Student: The target is a type II methyltransferase: MTKLYNGDCRTIIKDIKPENCIVVTDPPFNVGYHYNSYSDNMAEADYYKMLDEVLSGQFVIIHYPESIYKLAIHKRQAPEKVVSWVYNSNTGKQHRDIAFFNIKPDFSKVRQPYKNPDDKRIAERIRGGAEGAKLYDWWEINQVKNVSKEKTEHPCQMPLEVMMNIIGILPEGYTILDPFMGSGTTGEACRLLERDFIGIELDRKYFKIAKNRIESLLF

The starting nanobody, numbered sequentially along the chain, is: QVQLVESGGGLVQAGGSLRLSCAASGLTFINNNVGWFRQAPGKEREFVAAIFYLNIIKYADSVKGRFTISRDNSKNTQYLQMNSLKPEDTAVYYCAAGSLSYSALLAGFDYWGQGTQVTVSS

Predicted complex (target, then binder):
Amino acid sequence: MTKLYNGDCRTIIKDIKPENCIVVTDPPFNVGYHYNSYSDNMAEADYYKMLDEVLSGQFVIIHYPESIYKLAIHKRQAPEKVVSWVYNSNTGKQHRDIAFFNIKPDFSKVRQPYKNPDDKRIAERIRGGAEGAKLYDWWEINQVKNVSKEKTEHPCQMPLEVMMNIIGILPEGYTILDPFMGSGTTGEACRLLERDFIGIELDRKYFKIAKNRIESLLF
Amino acid sequence: QVQLVESGGGLVQAGGSLRLSCAASGLTFINNNVGWFRQAPGKEREFVAAIFYLNIIKYADSVKGRFTISRDNSKNTQYLQMNSLKPEDTAVYYCAAGSLSYSALLAGFDYWGQGTQVTVSS
């Protein structure tokens, strides 16, 4: 089951009243970068109030560590687990965190690709039938490289591997809700992992990108 | 330099079986999405089967229950076991591989073999 909505997430959530969900989302950063239809320059208090309204119960947020700390202070609640997602960047921001609130993820459910498959010890394990490395609580996964202003309609797109890891370690039996789905990477991961998904995107252009990506999967 | 080489195609009677193989050099299948596509004359290339990140296996509806994709990481080879073949399965079959990336699932395999012909006679 996949349901996609174009509109304001707070309005849509009130209308559809989703039950039995885990929120998984990469929300707007509120750091002065611009998205087409979404303001990324709210007063800080209004920004965290908006996040608090959307992120309740069981949720996973992907954000800069400092923003996750501010959200945790606002909620007076620490996350159960944090994963560090690291990548190469020419800026002073070479990582984001993935914070699990009210959820205990199970890292044993996921094996990740070997970084060095040609290493003698790893090659021997592969010959012995090993299917991948232990999933750590830090992930080195490059950001999406093929985004260009002329060809892409979303300025910042999440890597599929990051979203598949997140969803793969979550408890079964919940619908995944992304109230800021952007270009739809969370929904694509849910289709692959056969998880029920609800996606919400305010910007009509980004909604069309996400809908096409999620609905064009050939399986 | 990446090369994917298919083998195992041929002529087979309806109801028969065939096993395609694809050996890779210049990349490792364990760290890549791997898949099979096919193209019948006058038709667009269509998805058949793939192994994605986290060993997620997907099949086109038209082949579910009849075809099985697998890989042997120790030989850097992937396979397509095709059972209960139908004349509609007649096509050139292509081995594919690609890194997991944004939108790779839609368009997305970076490397392709030359193809192997499968012909199913009635």

Tutor: All structures and binding effects discussed here are computed, and none has been measured.

Student: The first step is N33H, in the binder's CDR1. What happens?

Tutor: The modelled interface improves. N33 has no consistent contact with the target, and histidine only brushes the target's L160. More changes elsewhere: the binder's S101 forms a backbone-to-backbone hydrogen bond with L160, its S103 meets the target's E150, and its F37 reaches the target's L218. Histidine may therefore work indirectly, by settling CDR3. This design becomes the parent, the base for further substitutions.

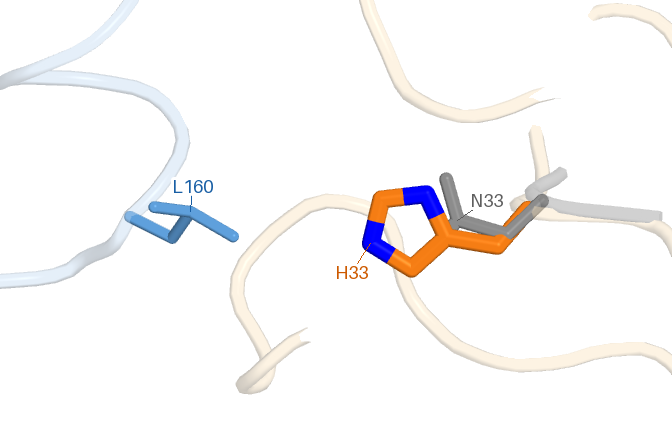
N33H beside L160, with the old side chain gray, the new one orange and target residues blue. The close-ups each come from a single predicted structure, whose polar contacts are dashed; the text follows the consensus of the predictions, so the two can differ.

Student: What about Y53F in CDR2, with L106A and F109Y in CDR3?

Tutor: Predicted affinity decreases sharply. Y53 lies against the target's P113 and the helix carrying E161, M164 and N165, and hydrogen-bonds to N165. Phenylalanine lacks the hydroxyl and leaves that helix for the target's R111 to P113. Both CDR3 positions also lose touch with the target's L218. The missing bond is a plausible cause, but the substitutions cannot be separated. The parent stays.

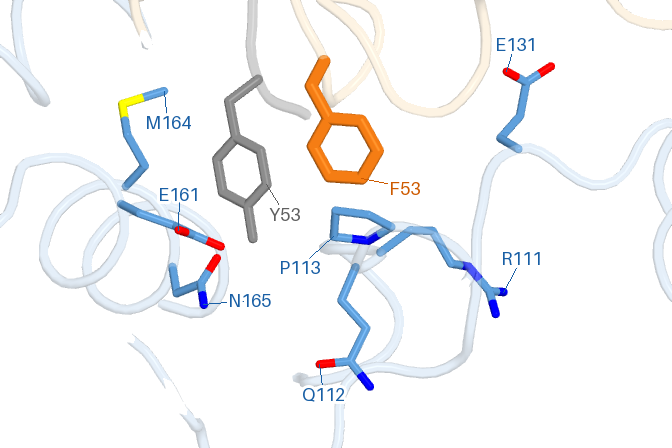
Y53F with target residues including R111, P113, E161 and N165.

Student: And S103Y alone, in CDR3?

Tutor: The predicted effect is negative. S103 hydrogen-bonds to the target's E188 and, through its backbone, to E150. Tyrosine spreads over the target's E150, T152, E188 and R213 but makes neither bond, and the binder's S101 loses its backbone bond to L160. The extra surface apparently cannot replace those polar links, so serine is kept.

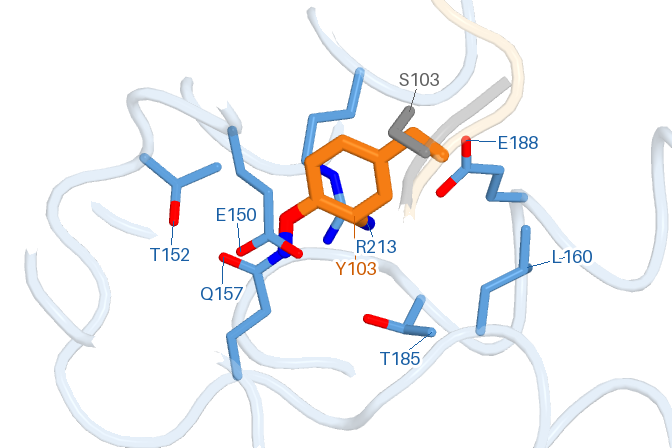
S103Y among target residues including E150, T152, E188 and R213.

Student: How does F52V, in CDR2, fare?

Tutor: The modelled interface deteriorates greatly. F52 rests on the target's L192 and C-terminal F219, while the shorter valine reaches only F219. The binder's F47 and A50 pick up contact with F219, but its Y53 loses contact with the target's P113 and N165. An aromatic ring seems necessary to span this hydrophobic patch and support the loop. The parent is unchanged.

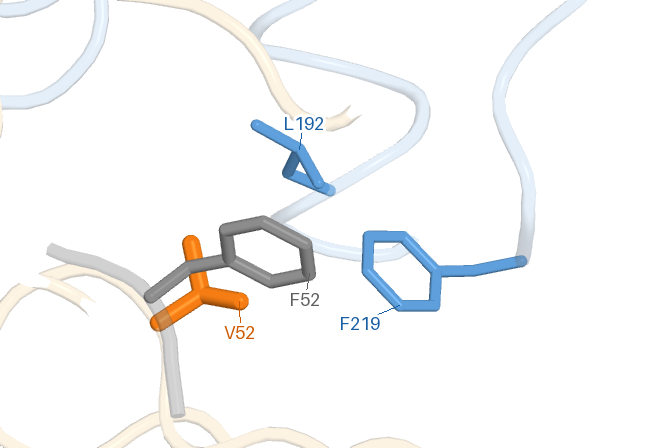
F52V next to the target's L192 and F219.

Student: Suppose we combine Y53L with L100M and A104V in CDR3.

Tutor: There is a large decrease in predicted affinity. Leucine at 53 stays on the target's helix but cannot hydrogen-bond to N165. Methionine only grazes the target's P113 and E161, where L100 sits snugly. Valine loses A104's backbone bond to the target's E188 and its contact with L192. The bond from the binder's S101 to L160 goes too. Any of these could matter, and none of the substitutions is kept.

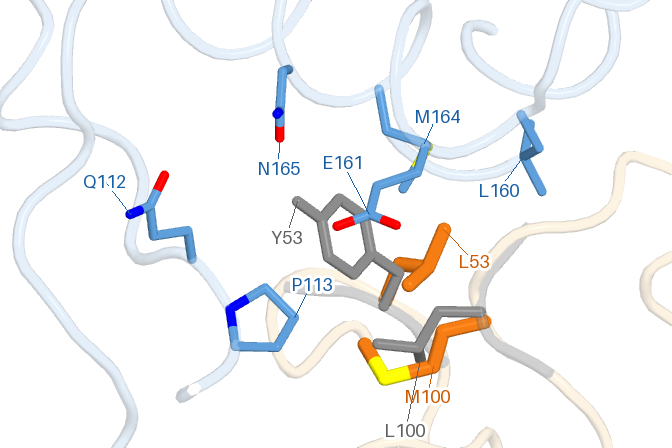
Y53L and L100M near target residues including P113, E161, M164 and N165.

Student: What do F52Y and K58N in CDR2 do, together with D110P in CDR3?

Tutor: Their predicted effect is strongly negative. No reliable binding arrangement emerges, so I can only reason from the parent. There, K58 forms a salt bridge with the target's E194 and hydrogen-bonds to the L192 backbone, while the binder's D110 pairs with the target's K149. Neutral replacements cannot form either salt bridge, which may explain the result. It tells us little about F52Y itself. We keep the parent.

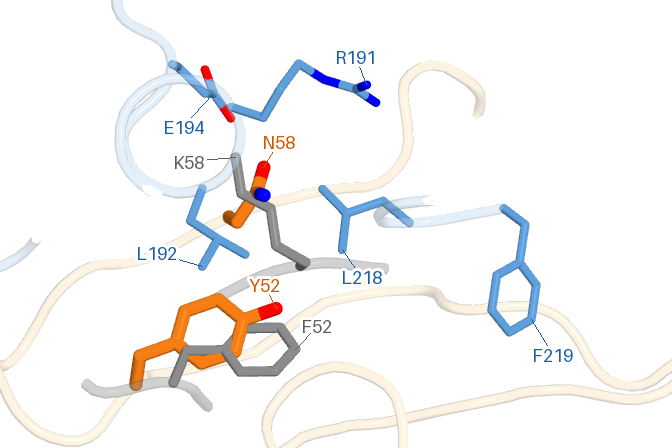
K58N and F52Y with target residues including L192, E194 and F219.

Student: Now Y102W, A104T and A107P, all in CDR3?

Tutor: The modelled interface deteriorates. Tryptophan lies against the target's K149 and E150 but lacks Y102's backbone bond to E150. Threonine keeps A104's backbone bond to the target's E188 and adds another hydrogen bond to it. Proline, like A107, just skims K149. With gains and losses mixed, the contacts give no clear explanation, and the set is dropped.

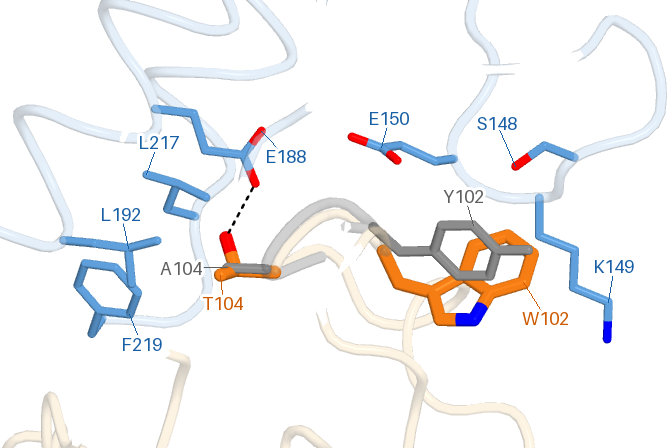
A104T and Y102W near target residues including K149, E150, E188 and L192.

Student: What follows from N55T in CDR2, plus S103G and L106N?

Tutor: Predicted affinity decreases steeply. Position 55 touches the target's E131 lightly either way, but glycine loses S103's bonds to E150 and E188, and asparagine loses L106's faint contact with L218. The nanobody settles in a different position, and its Y53 no longer bonds to the target's N165. Losing the serine anchor could be responsible, though this step does not isolate it. The parent stands.

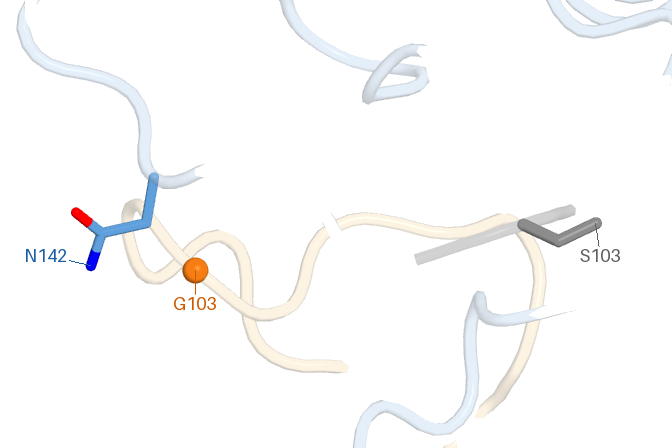
S103G near the target's N142, with the old binder laid onto the new pose.

Student: And I56W in CDR2, with Y102W and L105M in CDR3?

Tutor: The modelled interface deteriorates severely, leaving no trustworthy placement of the binder. In the parent, I56 fits against the target's L192 and L193, Y102 against E150, and L105 against S216 and L217. Tryptophan may be too bulky for the leucine patch, but that is a guess with the other substitutions present. All are discarded.

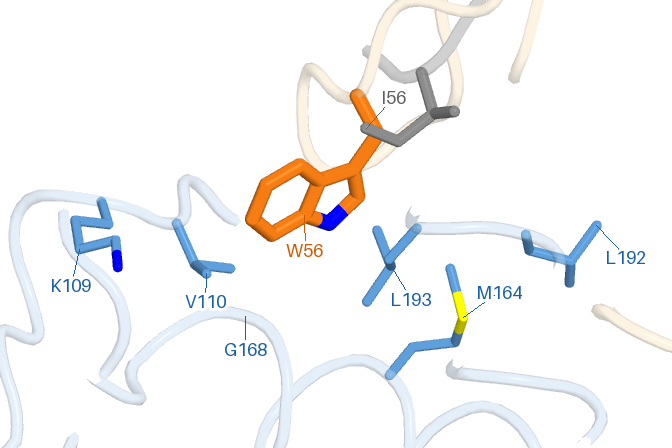
I56W with target residues including M164, L192 and L193.

Student: What if H33W puts a larger ring in CDR1?

Tutor: The predicted effect is negative. Tryptophan makes fuller contact with the target's L160 than histidine does, yet the binder's S101 loses its hydrogen bonds to L160 and E161. The larger ring probably crowds CDR3, so a local gain comes at a neighbour's expense. Histidine stays.

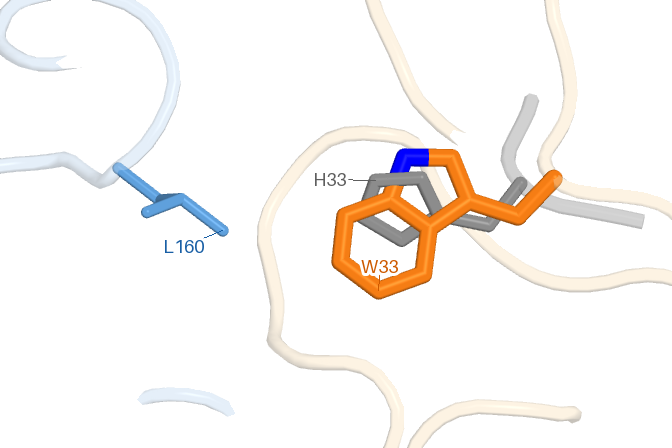
H33W beside the target's L160.

Student: How about S103E?

Tutor: Predicted affinity decreases by a wide margin. Serine's bonds to the target's E150 and E188 give way to a glancing contact with K149, and the binder's S101 again loses its bonds to L160 and E161. Glutamate is longer than serine and is likely repelled by the target's own glutamates. Serine is retained.

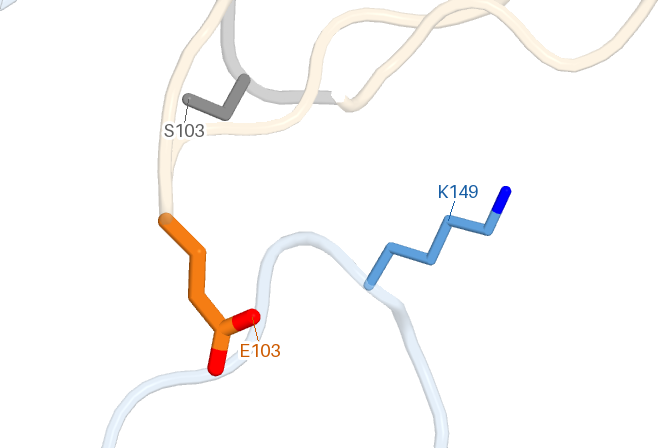
S103E near the target's K149, with the old binder laid onto the new pose.

Student: What comes of F52Y, Y53H and L100R together?

Tutor: The modelled interface improves. Y52 keeps an aromatic ring on the target's L192 and F219. H53 gives up P113 but stays on E161 and M164 and preserves the hydrogen bond to N165, which phenylalanine and leucine cannot make. R100 keeps leucine's contacts and adds a backbone-to-backbone bond with the target's E161. Its positive charge may suit that acidic neighbour, although no salt bridge appears.

Elsewhere, the binder's N55 bonds to the target's E131, S101 meets P159 and L105 reaches R213, while the S101 bond to E161 and the F37 contact with L218 disappear. Credit belongs to the set, which enters the parent.

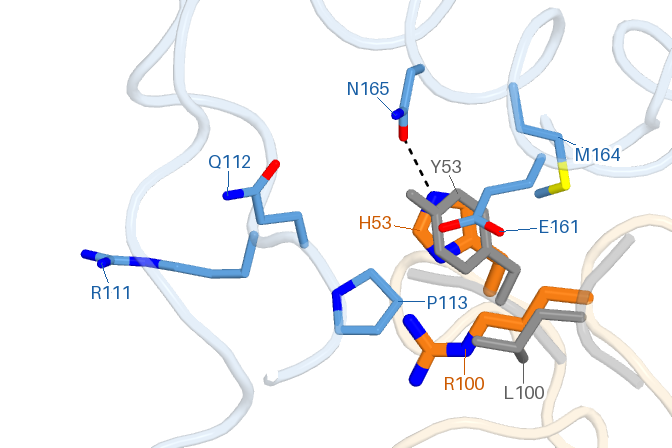
Y53H and L100R with target residues including P113, E161, M164 and N165.

Student: On that parent, what does S103I do?

Tutor: Its predicted effect is strongly negative, and no dependable complex emerges. Isoleucine has no hydroxyl to continue serine's bond with the target's E188, and its branched, nonpolar side chain is presumably a poor fit between E188 and E150. The parent keeps serine.

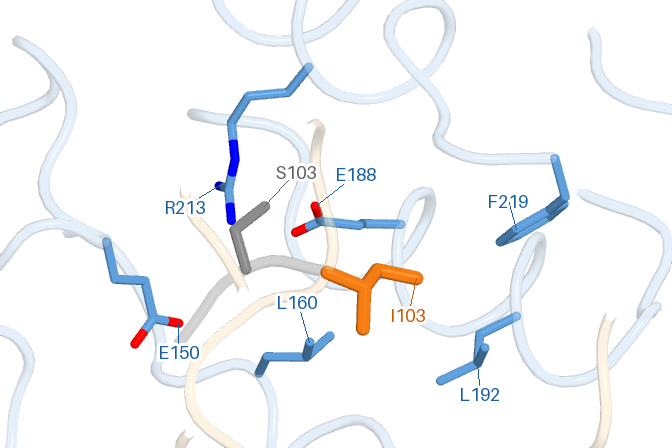
S103I among target residues including E150, L160 and E188.

Student: And Y102A, right next door?

Tutor: Predicted affinity increases. Y102 leans on the target's E150, whereas alanine only brushes L160. The binder's S103 also leaves E150 but holds its bond to E188, and the framework's F47 gains contact with the target's F219. The contacts do not fully explain the benefit. Perhaps removing the ring lets CDR3 sit more comfortably, and contact with E150 seems dispensable. A102 joins the parent.

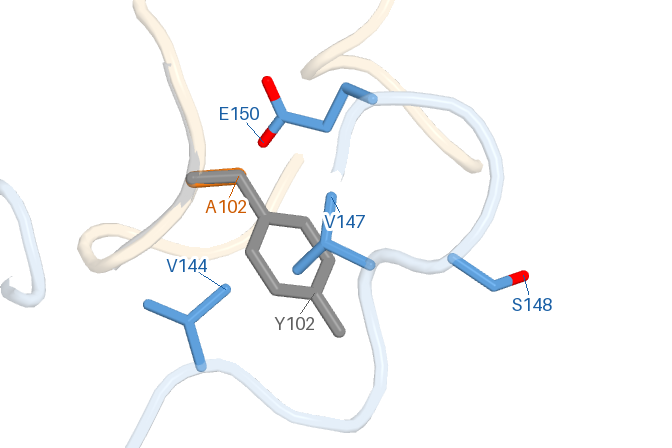
Y102A near the target's V144, V147, S148 and E150.

Student: What does L105M do on its own?

Tutor: Predicted affinity is essentially unchanged. Leucine touches the target's R213, S216 and L217, while methionine retains only R213. This position seems to tolerate another hydrophobic side chain of similar size, which suggests that L105M alone does not explain the earlier result with I56W and Y102W. Leucine stays.

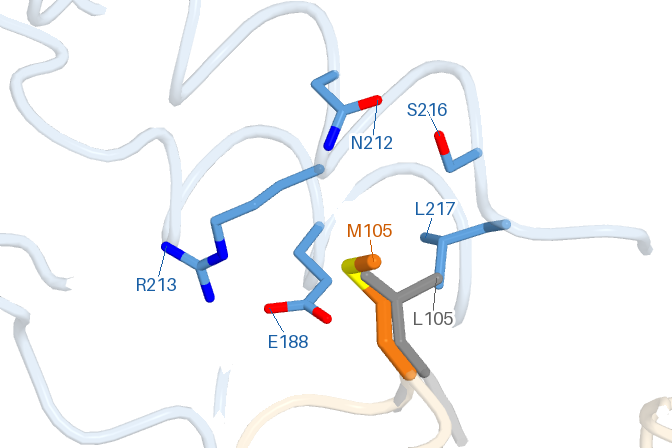
L105M with target residues including R213, S216 and L217.

Student: With alanine now at 102, how does S103Y fare?

Tutor: The modelled interface deteriorates markedly. Tyrosine lies against the target's E150, E188 and R213, but once more serine's hydrogen bond to E188 is lost. Shrinking the neighbour does not help, and the likely need is for a small hydroxyl side chain placed just so. The parent is kept.

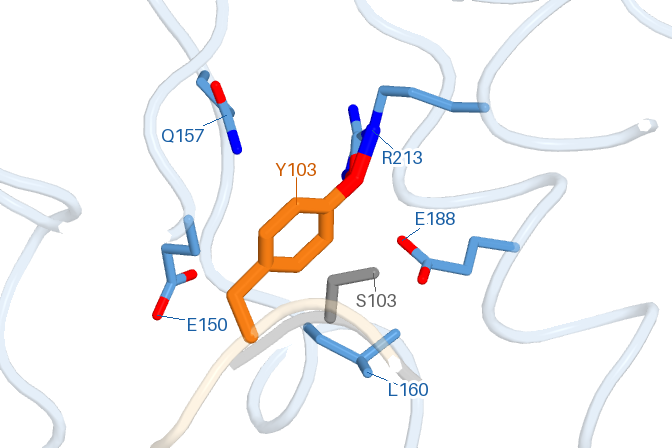
S103Y near target residues including E150, L160, E188 and R213.

Student: And Y59T, in CDR2?

Tutor: The predicted effect is about neutral. Y59 merely grazes the target's L218 and F219, and threonine still grazes F219. The binder's I30 loses contact with the target's E131 at no evident cost. Position 59 appears peripheral, and tyrosine stays.

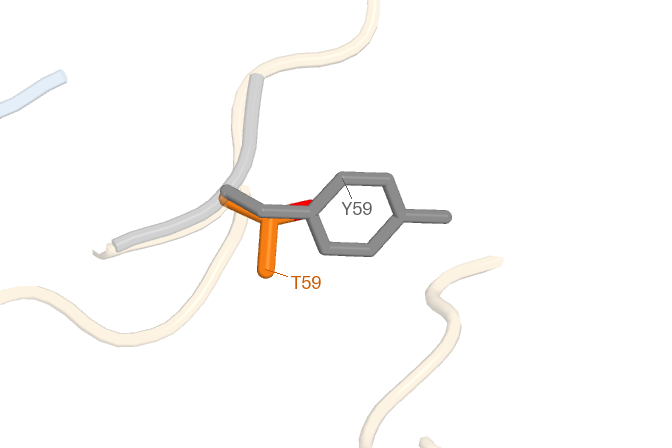
Y59T, with no target residue close enough to be drawn.

Student: Which design comes out best overall?

Tutor: The one carrying N33H, F52Y, Y53H, L100R and Y102A. Its modelled interface is greatly improved over the start and is predicted with confidence.

Its sequence is: QVQLVESGGGLVQAGGSLRLSCAASGLTFINNHVGWFRQAPGKEREFVAAIYHLNIIKYADSVKGRFTISRDNSKNTQYLQMNSLKPEDTAVYYCAAGSRSASALLAGFDYWGQGTQVTVSS

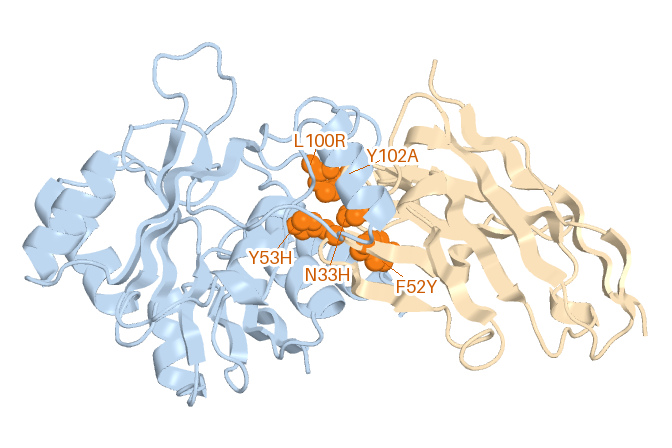
The final complex, with the target pale blue, the binder pale orange and side chains that differ from the start as orange spheres.

Student: So what does this target want from a binder?

Tutor: In CDR2, the predictions favor an aromatic ring at 52 over the target's L192 and F219, and a polar ring at 53 that can hydrogen-bond to N165. The binder's L54 and I56 cover nearby hydrophobic residues, and its K58 pairs with the target's E194, though none of these is substituted alone.

In CDR3, the clearest preference is serine at 103, bonded to the target's E188. Alanine is favored over tyrosine at 102, and leucine or methionine serves at 105. The best design also has backbone bonds from R100, S101 and A104 to the target's E161, L160 and E188, respectively. In CDR1, histidine at 33 seems the right size to support that loop, while T28, I30 and N31 hold the target's loop around Y114 and P117.

The predictions argue against bulky, nonpolar or acidic replacements at 103, valine at 52 and tryptophan at 33. Less directly, they warn against losing the hydrogen bond at 53 or the salt bridges at 58 and 110. On this surface, they favor preserving well-placed hydrogen bonds over adding contact through larger side chains.